The target is a DUF4833 domain-containing protein from Bacteroidota, possibly a single domain of it.

Target sequence: MIKFIFKSVLLLSFGLLSTGLRVAPEDKILFSIGRSKDANEIYYSLNLDKYNRLNAENPIQVYWIKRTRKSKIVPLTWIQQKFAYGIVYLSKSENYAKFRLAAYDKRVFELKKNKNNEFRVFTMSNNVEVEVDRVFIYITGGTFWIPKIPKVELYATLSRTDKKIKETIIP

Starting nanobody, numbered sequentially along the chain: EVQLVESGGGLVQAGGSLRLSCAASGSTFSDSAVGWYRQAPGKQRVVVASIMPDGSTHYSNSVKGRFTISRDNAKNTVYLQMNSLKPEDTAVYYCWLAPSIFDDYWGQGTQVTVSS

Predicted complex (target, then binder):
């Protein structure tokens, strides 16, 4: 049955981080962004304190997994953080965050616990609440500040039923 | 694939100068942001300087007034002139190129060592 194929998505190797980035690839990964340009991905992971609460100053860590460089963990550049993959918090606390992505202000995300008491990222897809698993962006050209992105795919799980869904977004 | 080759690193005494160069291939260099990051032992890689496609420049506070970034689009090369070097400037310096806000490419790095 095809279901056993999904277990490979959960096999994350430990990466060696630069000073200031914590190695937390296992159960702390919230979602990722893939790109049509190459196999490199941007990972969004929980930043918890020693009491298992969200770091109130920075609940989510964002970094590259450079698949083309042996899955090396690399921080975002300042441009990427401010204008592309970075997070703009709308609110945050020890158990909740509301945010948008720097490059896309039309979609709001919420970091909160799901029905299994696990922190997950939620958004609305066709007026239904979903848990975000992965985003894939298609980049086909454009200028430095305005890349041409004909579509974005949102891979998510319906919160009530655990059914996997895909939404295609024309940005 | 974009390739970046740094040169010009080395050992220099405090107060001295070095000029780093980075030659790019496989990209539209003039339409890209380019710059320099550095990583000292045990520290995160941090920005040093960048120059945008429109020619505007950005410097970290620790190097402002001492370092000058420039580009030669005809040679697909970015430069970092480093003056008044301090031991704290000791690091591996990485050339960086971004064709867009969503992409980056990195060189292998060149060692700069500033002795007291």
């Amino acid at each position: 049955m095809i279901k056993f194929i999904f277990k490979s998505v959960l096999l994350l190797s430990f990466g060696l981080l630069s000073t200031g980035l914590r190695v937390a690839p296992e159960d702390k990964i919230l979602f990722s962004i893939g790109r049509s340009k190459d196999a490199n991905e941007i990972y969004y992971s929980l930043n918890l304190d020693k009491y298992n609460r969200l770091n109130a100053e920075n609940p989510i860590q964002v970094y590259w997994i450079k698949r083309t460089r042996k899955s090396k963990i690399v921080p975002l550049t300042w441009i990427q953080q401010k204008f592309a993959y970075g997070i703009v918090y709308l609110s945050k606390s020890e158990n909740y965050a509301k945010f948008r992505l720097a490059a896309y202000d039309k979609r709001v995300f919420e970091l909160k616990k799901n029905k299994n008491n696990e922190f997950r990222v939620f958004t609305m897809s066709n007026n239904v609440e979903v848990e975000v698993d992965r985003v894939f962006i298609y980049i086909t050209g454009g200028t430095f500040w305005i890349p041409k992105i004909p579509k974005v795919e949102l891979y998510a799980t319906l919160s009530r039923t655990d059914k996997k869904i895909k939404e295609t977004i024309i940005p | 694939e974009v390739q970046l080759v740094e040169s010009g690193g080395g050992l220099v005494q405090a107060g001295g100068s070095l000029r780093l160069s980075c030659a790019a291939s496989g990209s539209t260099f003039s339409d890209s942001a380019v710059g320099w990051y550095r990583q000292a032992p045990g520290k995160q890689r941090v920005v040093v300087a960048s120059i945008m496609p429109d020619g505007s420049t950005h410097y970290s506070n620790s190097v402002k007034g001492r370092f000058t970034i420039s580009r030669d689009n005809a040679k697909n090369t970015v430069y970092l002139q480093m003056n008044s070097l301090k031991p704290e400037d000791t690091a591996v310096y990485y050339c960086w190129l971004a064709p867009s806000i969503f992409d980056d490419y990195w060189g292998q790095g060149t060692q700069v060592t500033v002795s007291s």

Every structure and outcome here comes from a prediction model, and none was measured in a laboratory.

Q: What happens when the binder's Met52, in CDR2, goes to Phe?

A: Predicted affinity increases. Methionine rested only on the target's Ile79, whereas phenylalanine also reaches Trp78, Phe144 and Trp145. A broad ring probably suits this aromatic patch better than a slender chain. The variant becomes the parent, the design that subsequent edits build on.

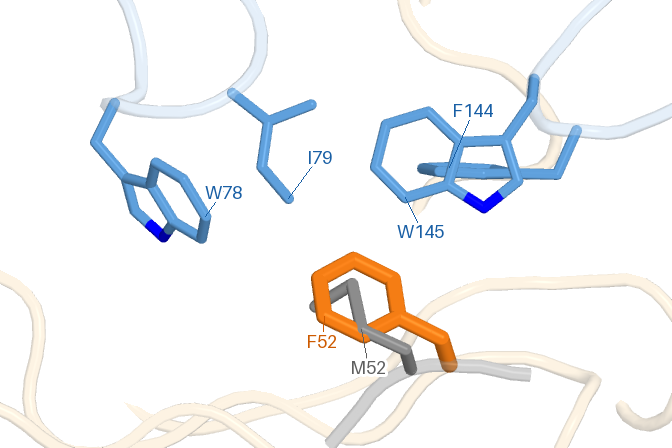
Met52 to Phe beside target Trp78, Ile79, Phe144 and Trp145, with the old side chain gray, the new one orange and the target's residues blue. Only one of the repeated predictions is pictured each time, with dashes for its possible hydrogen bonds; the text goes by what most predictions agree on, which may be fewer bonds.

Q: How do Ala98 to Leu, Ile101 to Met and Phe102 to Tyr, all in CDR3, fare?

A: The variant is a far poorer predicted binder. Leu98 adds packing on the target's Ile79 and Phe144, and Tyr102 keeps phenylalanine's contacts. Met101, however, loses the target's Ile79, Phe144 and Pro147, including a backbone hydrogen bond with Phe144. That loss is a plausible cause, though no edit is isolated.

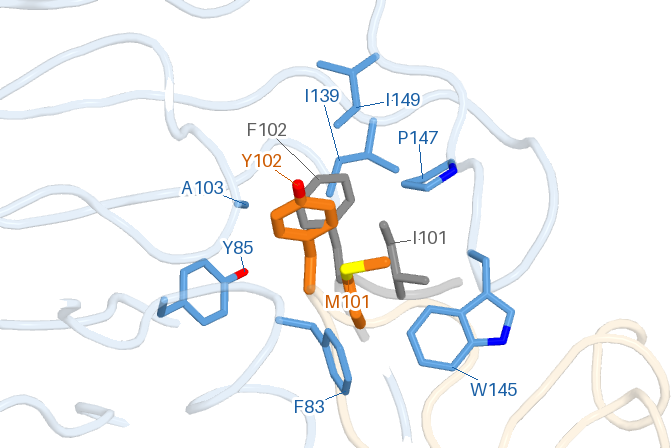
Phe102 to Tyr and Ile101 to Met among target Phe83, Tyr85, Trp145 and Pro147.

Q: What about Asp31 to Asn in CDR1, with Ser50 to Lys and Pro53 to Tyr in CDR2?

A: Binding is much less likely, by the model, which finds no reliable pose. In the parent, Pro53 lies against the target's Phe144, Asp31 grazes it, and Ser50 grazes the target's Trp78. Larger side chains at 50 and 53 may crowd these rings.

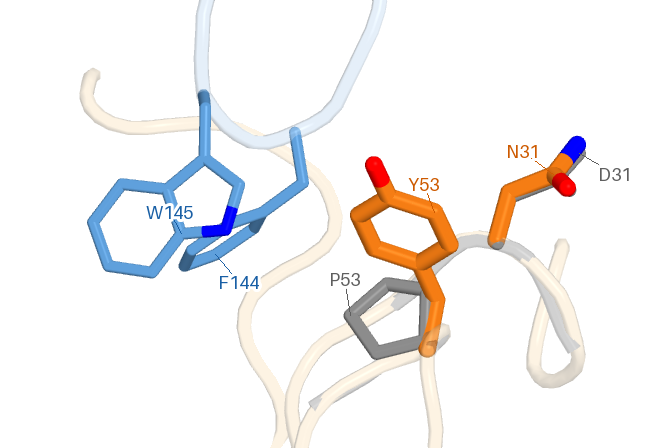
Pro53 to Tyr and Asp31 to Asn, overlaid on the parent's pose near target Phe144 and Trp145.

Q: Suppose CDR3 takes Phe102 to Tyr and Asp104 to Ser?

A: Predicted affinity decreases. Tyr102 keeps the hydrophobic contacts but loses a backbone hydrogen bond to the target's Arg35. Ser104 still hydrogen-bonds to the target's Gln80, while the salt bridge with Lys66 gives way to a backbone hydrogen bond. Either edit could be responsible, and tyrosine's hydroxyl may be awkward in a largely nonpolar pocket.

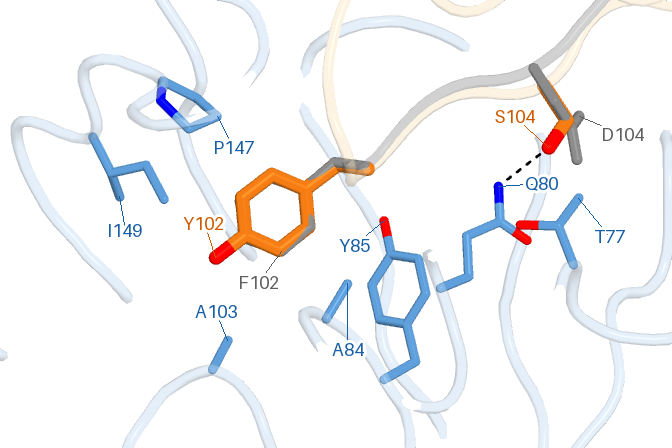
Phe102 to Tyr and Asp104 to Ser near target Gln80, Ala84, Tyr85 and Pro147.

Q: What comes of Phe52 to Tyr in CDR2 with Ser100 to Asn in CDR3?

A: The pair is predicted to impair binding. Tyr52 gives up the target's Trp78, and Asn100 only brushes the target's Pro147, where serine packed. The binder's Asp103 also loses its bonds to the target's Lys37 and Gln80. The added hydroxyl at 52 may disturb the aromatic packing, although it is not tested alone.

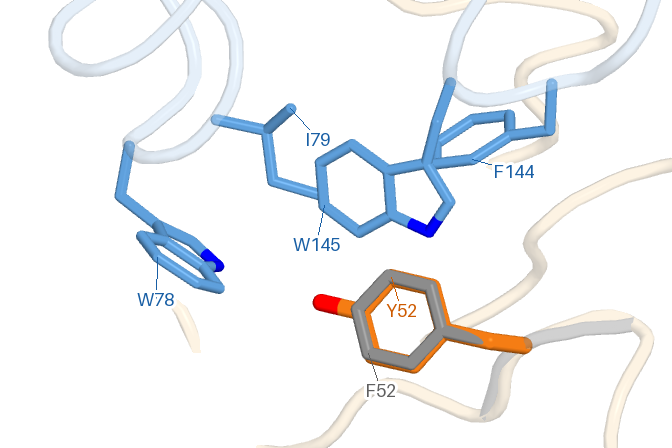
Phe52 to Tyr near target Trp78, Ile79, Phe144 and Trp145, with the parent overlaid on the new pose.

Q: And Asp103 to Gly, by itself in CDR3?

A: This variant is predicted to bind worse. Aspartate formed salt bridges with the target's Arg35 and Lys37, plus a backbone hydrogen bond to Gln80, and glycine keeps none of them. Negative charge seems to suit this basic spot, and glycine may also loosen the loop.

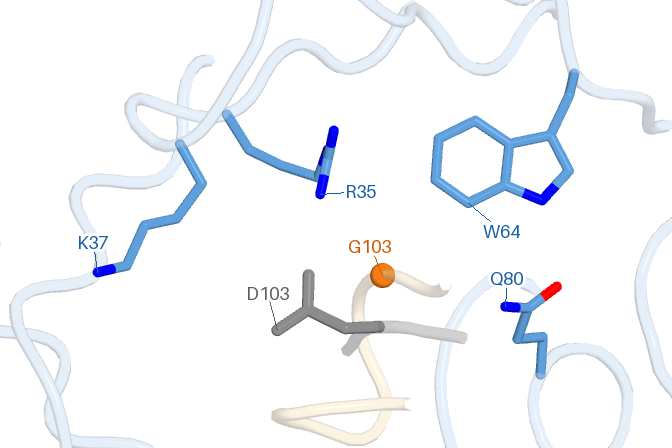
Asp103 to Gly near target Arg35, Lys37, Trp64 and Gln80.

Q: Where do Ser32 to Asn in CDR1 and Ser100 to Asn in CDR3 lead?

A: They give a better predicted binder, which becomes the parent. Position 32 has no lasting target contact before or after, and Asn100 sits on the target's Pro147 as serine did. The binder's Tyr105 gains packing and a hydrogen bond with the target's Lys37, while Asp103 loses its bridge to that lysine. These contacts do not clearly explain the gain, but Asn100 is evidently tolerable, which points toward Tyr52 in the fifth round.

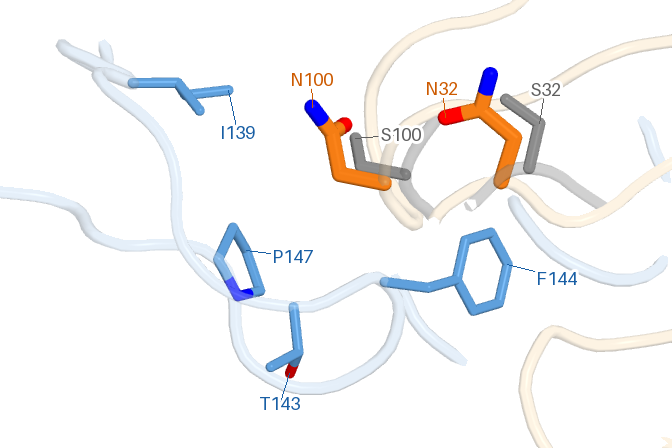
Ser100 to Asn and Ser32 to Asn, with target Ile139, Thr143, Phe144 and Pro147.

Q: What does His58 to Asn do in CDR2?

A: Predicted binding is about the same, and the parent stays. Histidine lay against the target's Trp78, which asparagine scarcely reaches, so this contact appears to contribute little.

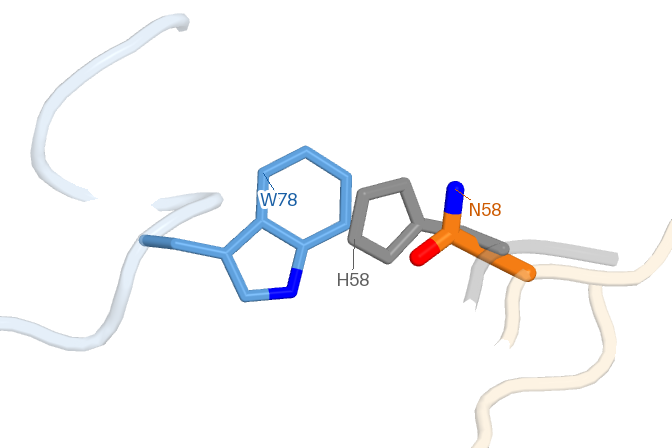
His58 to Asn beside target Trp78.

Q: How about Asp31 to Met in CDR1?

A: The model sees essentially no difference, and the edit is not kept. Aspartate skimmed the target's Phe144, and methionine only skims Gly142 and Phe144. This position probably lies too near the rim for a hydrophobic chain to help.

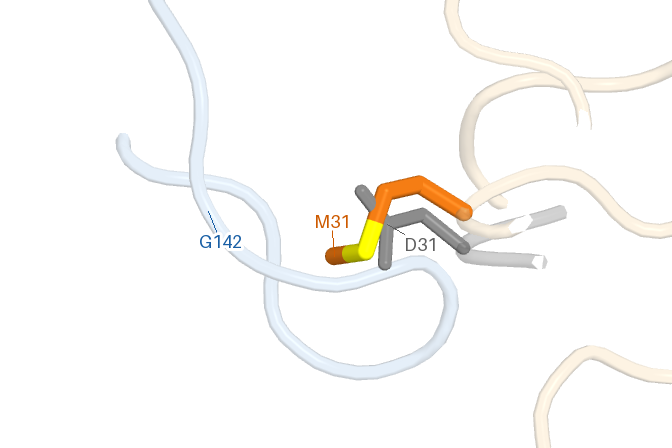
Asp31 to Met beside target Gly142.

Q: What if CDR3 takes Trp96 to Phe, Ala98 to Trp and Tyr105 to Trp?

A: Predicted affinity decreases sharply, and no trustworthy pose emerges. In the parent, these positions meet the target's Ile79, Phe144 and Lys37, respectively. Tryptophan may not fit where alanine sat, and Trp105 lacks tyrosine's hydrogen-bonding hydroxyl, but the three effects cannot be separated.

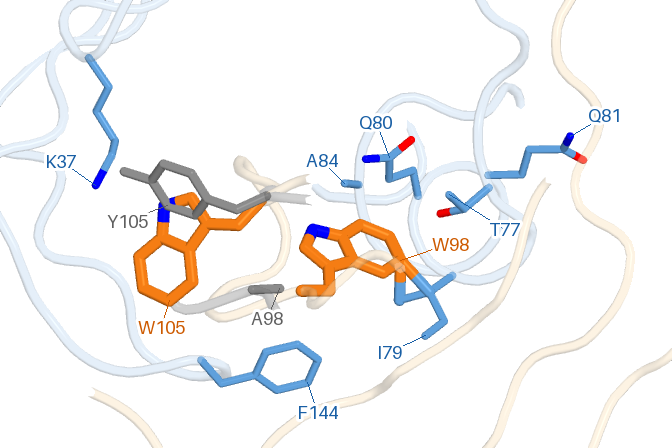
Ala98 to Trp and Tyr105 to Trp, with target Lys37, Ile79, Gln80 and Phe144.

Q: What follows from Asp31 to Gly and Ala33 to Asp in CDR1?

A: The design is predicted to bind far worse. Gly31 remains marginal, while Asp33 lies against the target's Ile79 as well as Phe144, which alanine already met. The pose shifts, and despite some new packing, the binder's Tyr37, Val47 and Phe52 lose the target's Thr77, Trp78 and Phe144, respectively. A carboxylate on nonpolar surface may be costly without a hydrogen-bond partner.

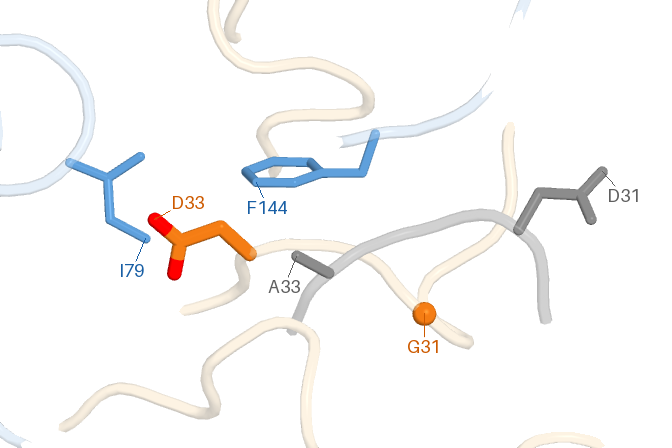
Ala33 to Asp and Asp31 to Gly near target Ile79 and Phe144.

Q: How does CDR3 respond to Pro99 to Ile, Asp103 to Pro and Tyr105 to Asn?

A: The edits are predicted to impair binding severely, leaving no dependable pose. Pro99 had little target contact, but Asp103 bridged to the target's Arg35 and Tyr105 bonded to its Lys37. Removing the charge and moving a proline along the loop could upset both pairing and shape.

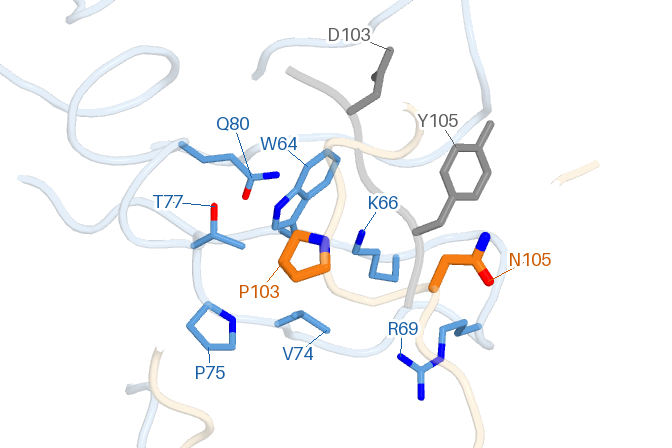
Asp103 to Pro and Tyr105 to Asn, overlaid on the parent's pose near target Trp64, Lys66 and Gln80.

Q: What about Pro99 to Ile, Ile101 to Leu and Phe102 to Tyr in the same loop?

A: This is a poorer predicted binder. Ile99 now meets the target's Lys37, whose hydrogen bond with the binder's Tyr105 disappears. Leu101 keeps its backbone bond to the target's Phe144 but loses Ala84, and Tyr102 matches phenylalanine's contacts. Small changes in loop shape may add up, though these contacts identify no single cause.

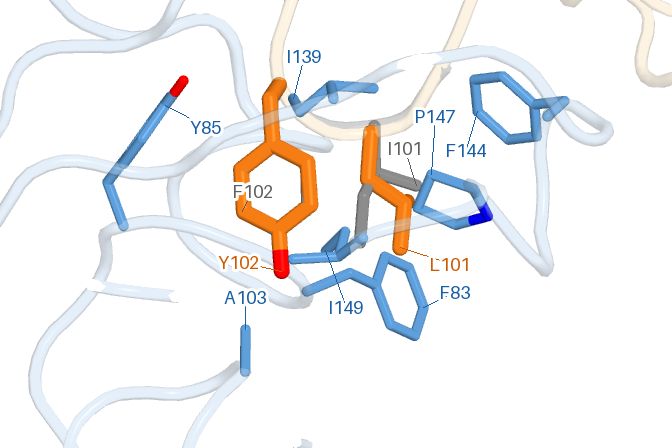
Phe102 to Tyr and Ile101 to Leu among target Phe83, Tyr85, Phe144 and Pro147.

Q: What does Pro53 to Lys do alone in CDR2?

A: By the model, it is less likely to bind. Proline rested on the target's Phe144, whereas lysine finds no stable partner. A compact, rigid residue seems to suit that ring better than a long, charged one.

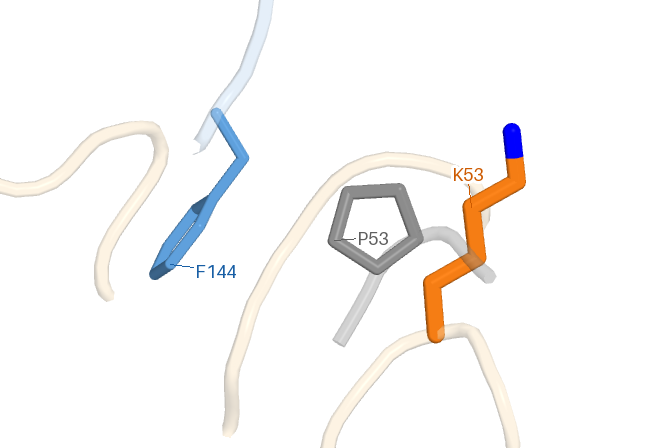
Pro53 to Lys beside target Phe144.

Q: What if Asp31 to Gly and Ala33 to Asp in CDR1 come with Asp104 to Ile in CDR3?

A: The combination is predicted to improve binding and becomes the parent. Ile104 trades aspartate's bonds with the target's Lys66 and Gln80 for packing on Trp64. The pose shifts, and Gly31 stays marginal, but Asp33 hydrogen-bonds to the target's Thr77. The binder's framework Tyr37 moves onto the target's Val74 and Pro75, while Phe52 leaves Phe144 and Trp145.

Only Ile104 distinguishes this variant from the eleventh round's, so it makes the difference in this background, perhaps by favoring a pose that gives Asp33 a partner.

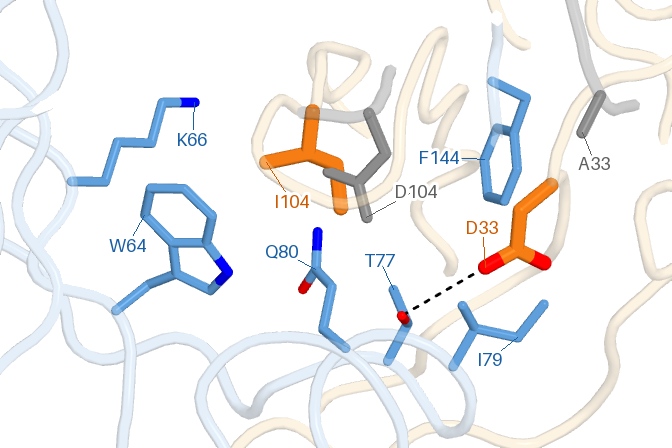
Asp104 to Ile and Ala33 to Asp near target Trp64, Lys66, Thr77 and Ile79.

Q: What results from Asn32 to Tyr in CDR1, with Trp96 to Leu and Phe102 to Gln in CDR3?

A: Predicted affinity decreases greatly, and the model settles on no convincing pose. Asn32 hardly met the target, Trp96 lay on its Thr77, and Phe102 filled a pocket including its Tyr85, Ile137 and Ile139. Polar glutamine probably suits that pocket poorly, though the other edits may contribute.

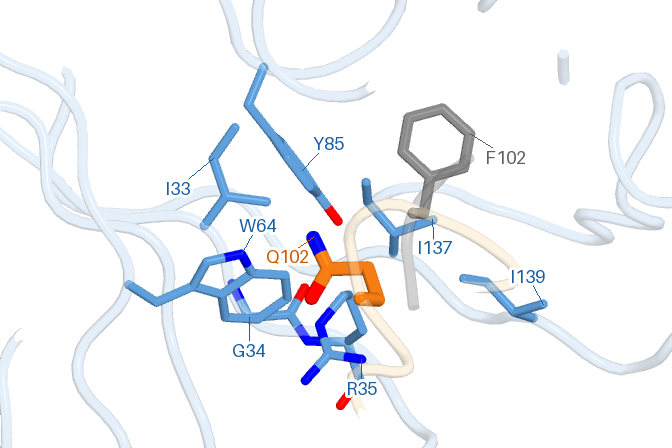
Phe102 to Gln, overlaid on the parent's pose near target Arg35, Tyr85, Ile137 and Ile139.

The best design comes from the fifteenth round and is a far better predicted binder than the start. It carries Asp31 to Gly, Ser32 to Asn, Ala33 to Asp, Met52 to Phe, Ser100 to Asn and Asp104 to Ile.

Final sequence: EVQLVESGGGLVQAGGSLRLSCAASGSTFSGNDVGWYRQAPGKQRVVVASIFPDGSTHYSNSVKGRFTISRDNAKNTVYLQMNSLKPEDTAVYYCWLAPNIFDIYWGQGTQVTVSS

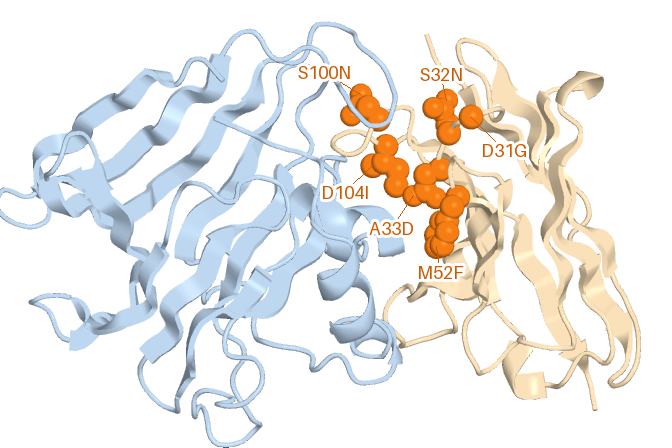
The whole final complex, with the target pale blue, the binder pale orange and side chains that differ from the start as orange spheres.

For this target, the predictions favor a hydrophobic CDR3 tip. Ile101 lies against the target's Trp145 and bonds to the backbone of Phe144, while Phe102 fills the pocket of Ala84, Tyr85, Ala103, Ile137, Ile139, Pro147 and Ile149. Every variant replacing either binder residue fares worse, though always alongside other edits.

Around that tip, they favor an acidic residue at binder position 103 facing the target's Arg35, a nonpolar ring at 52 against its Trp78 and Ile79, and compact proline at 53 against its Phe144. Binder positions 31 and 58 appear tolerant.

The predictions argue against stripping the charge from 103, putting lysine at 53 or, less certainly, adding hydroxyls at 52 and 102. Aspartate at 33 is favored only together with isoleucine at 104, which packs on the target's Trp64, so those two positions are best judged as a pair.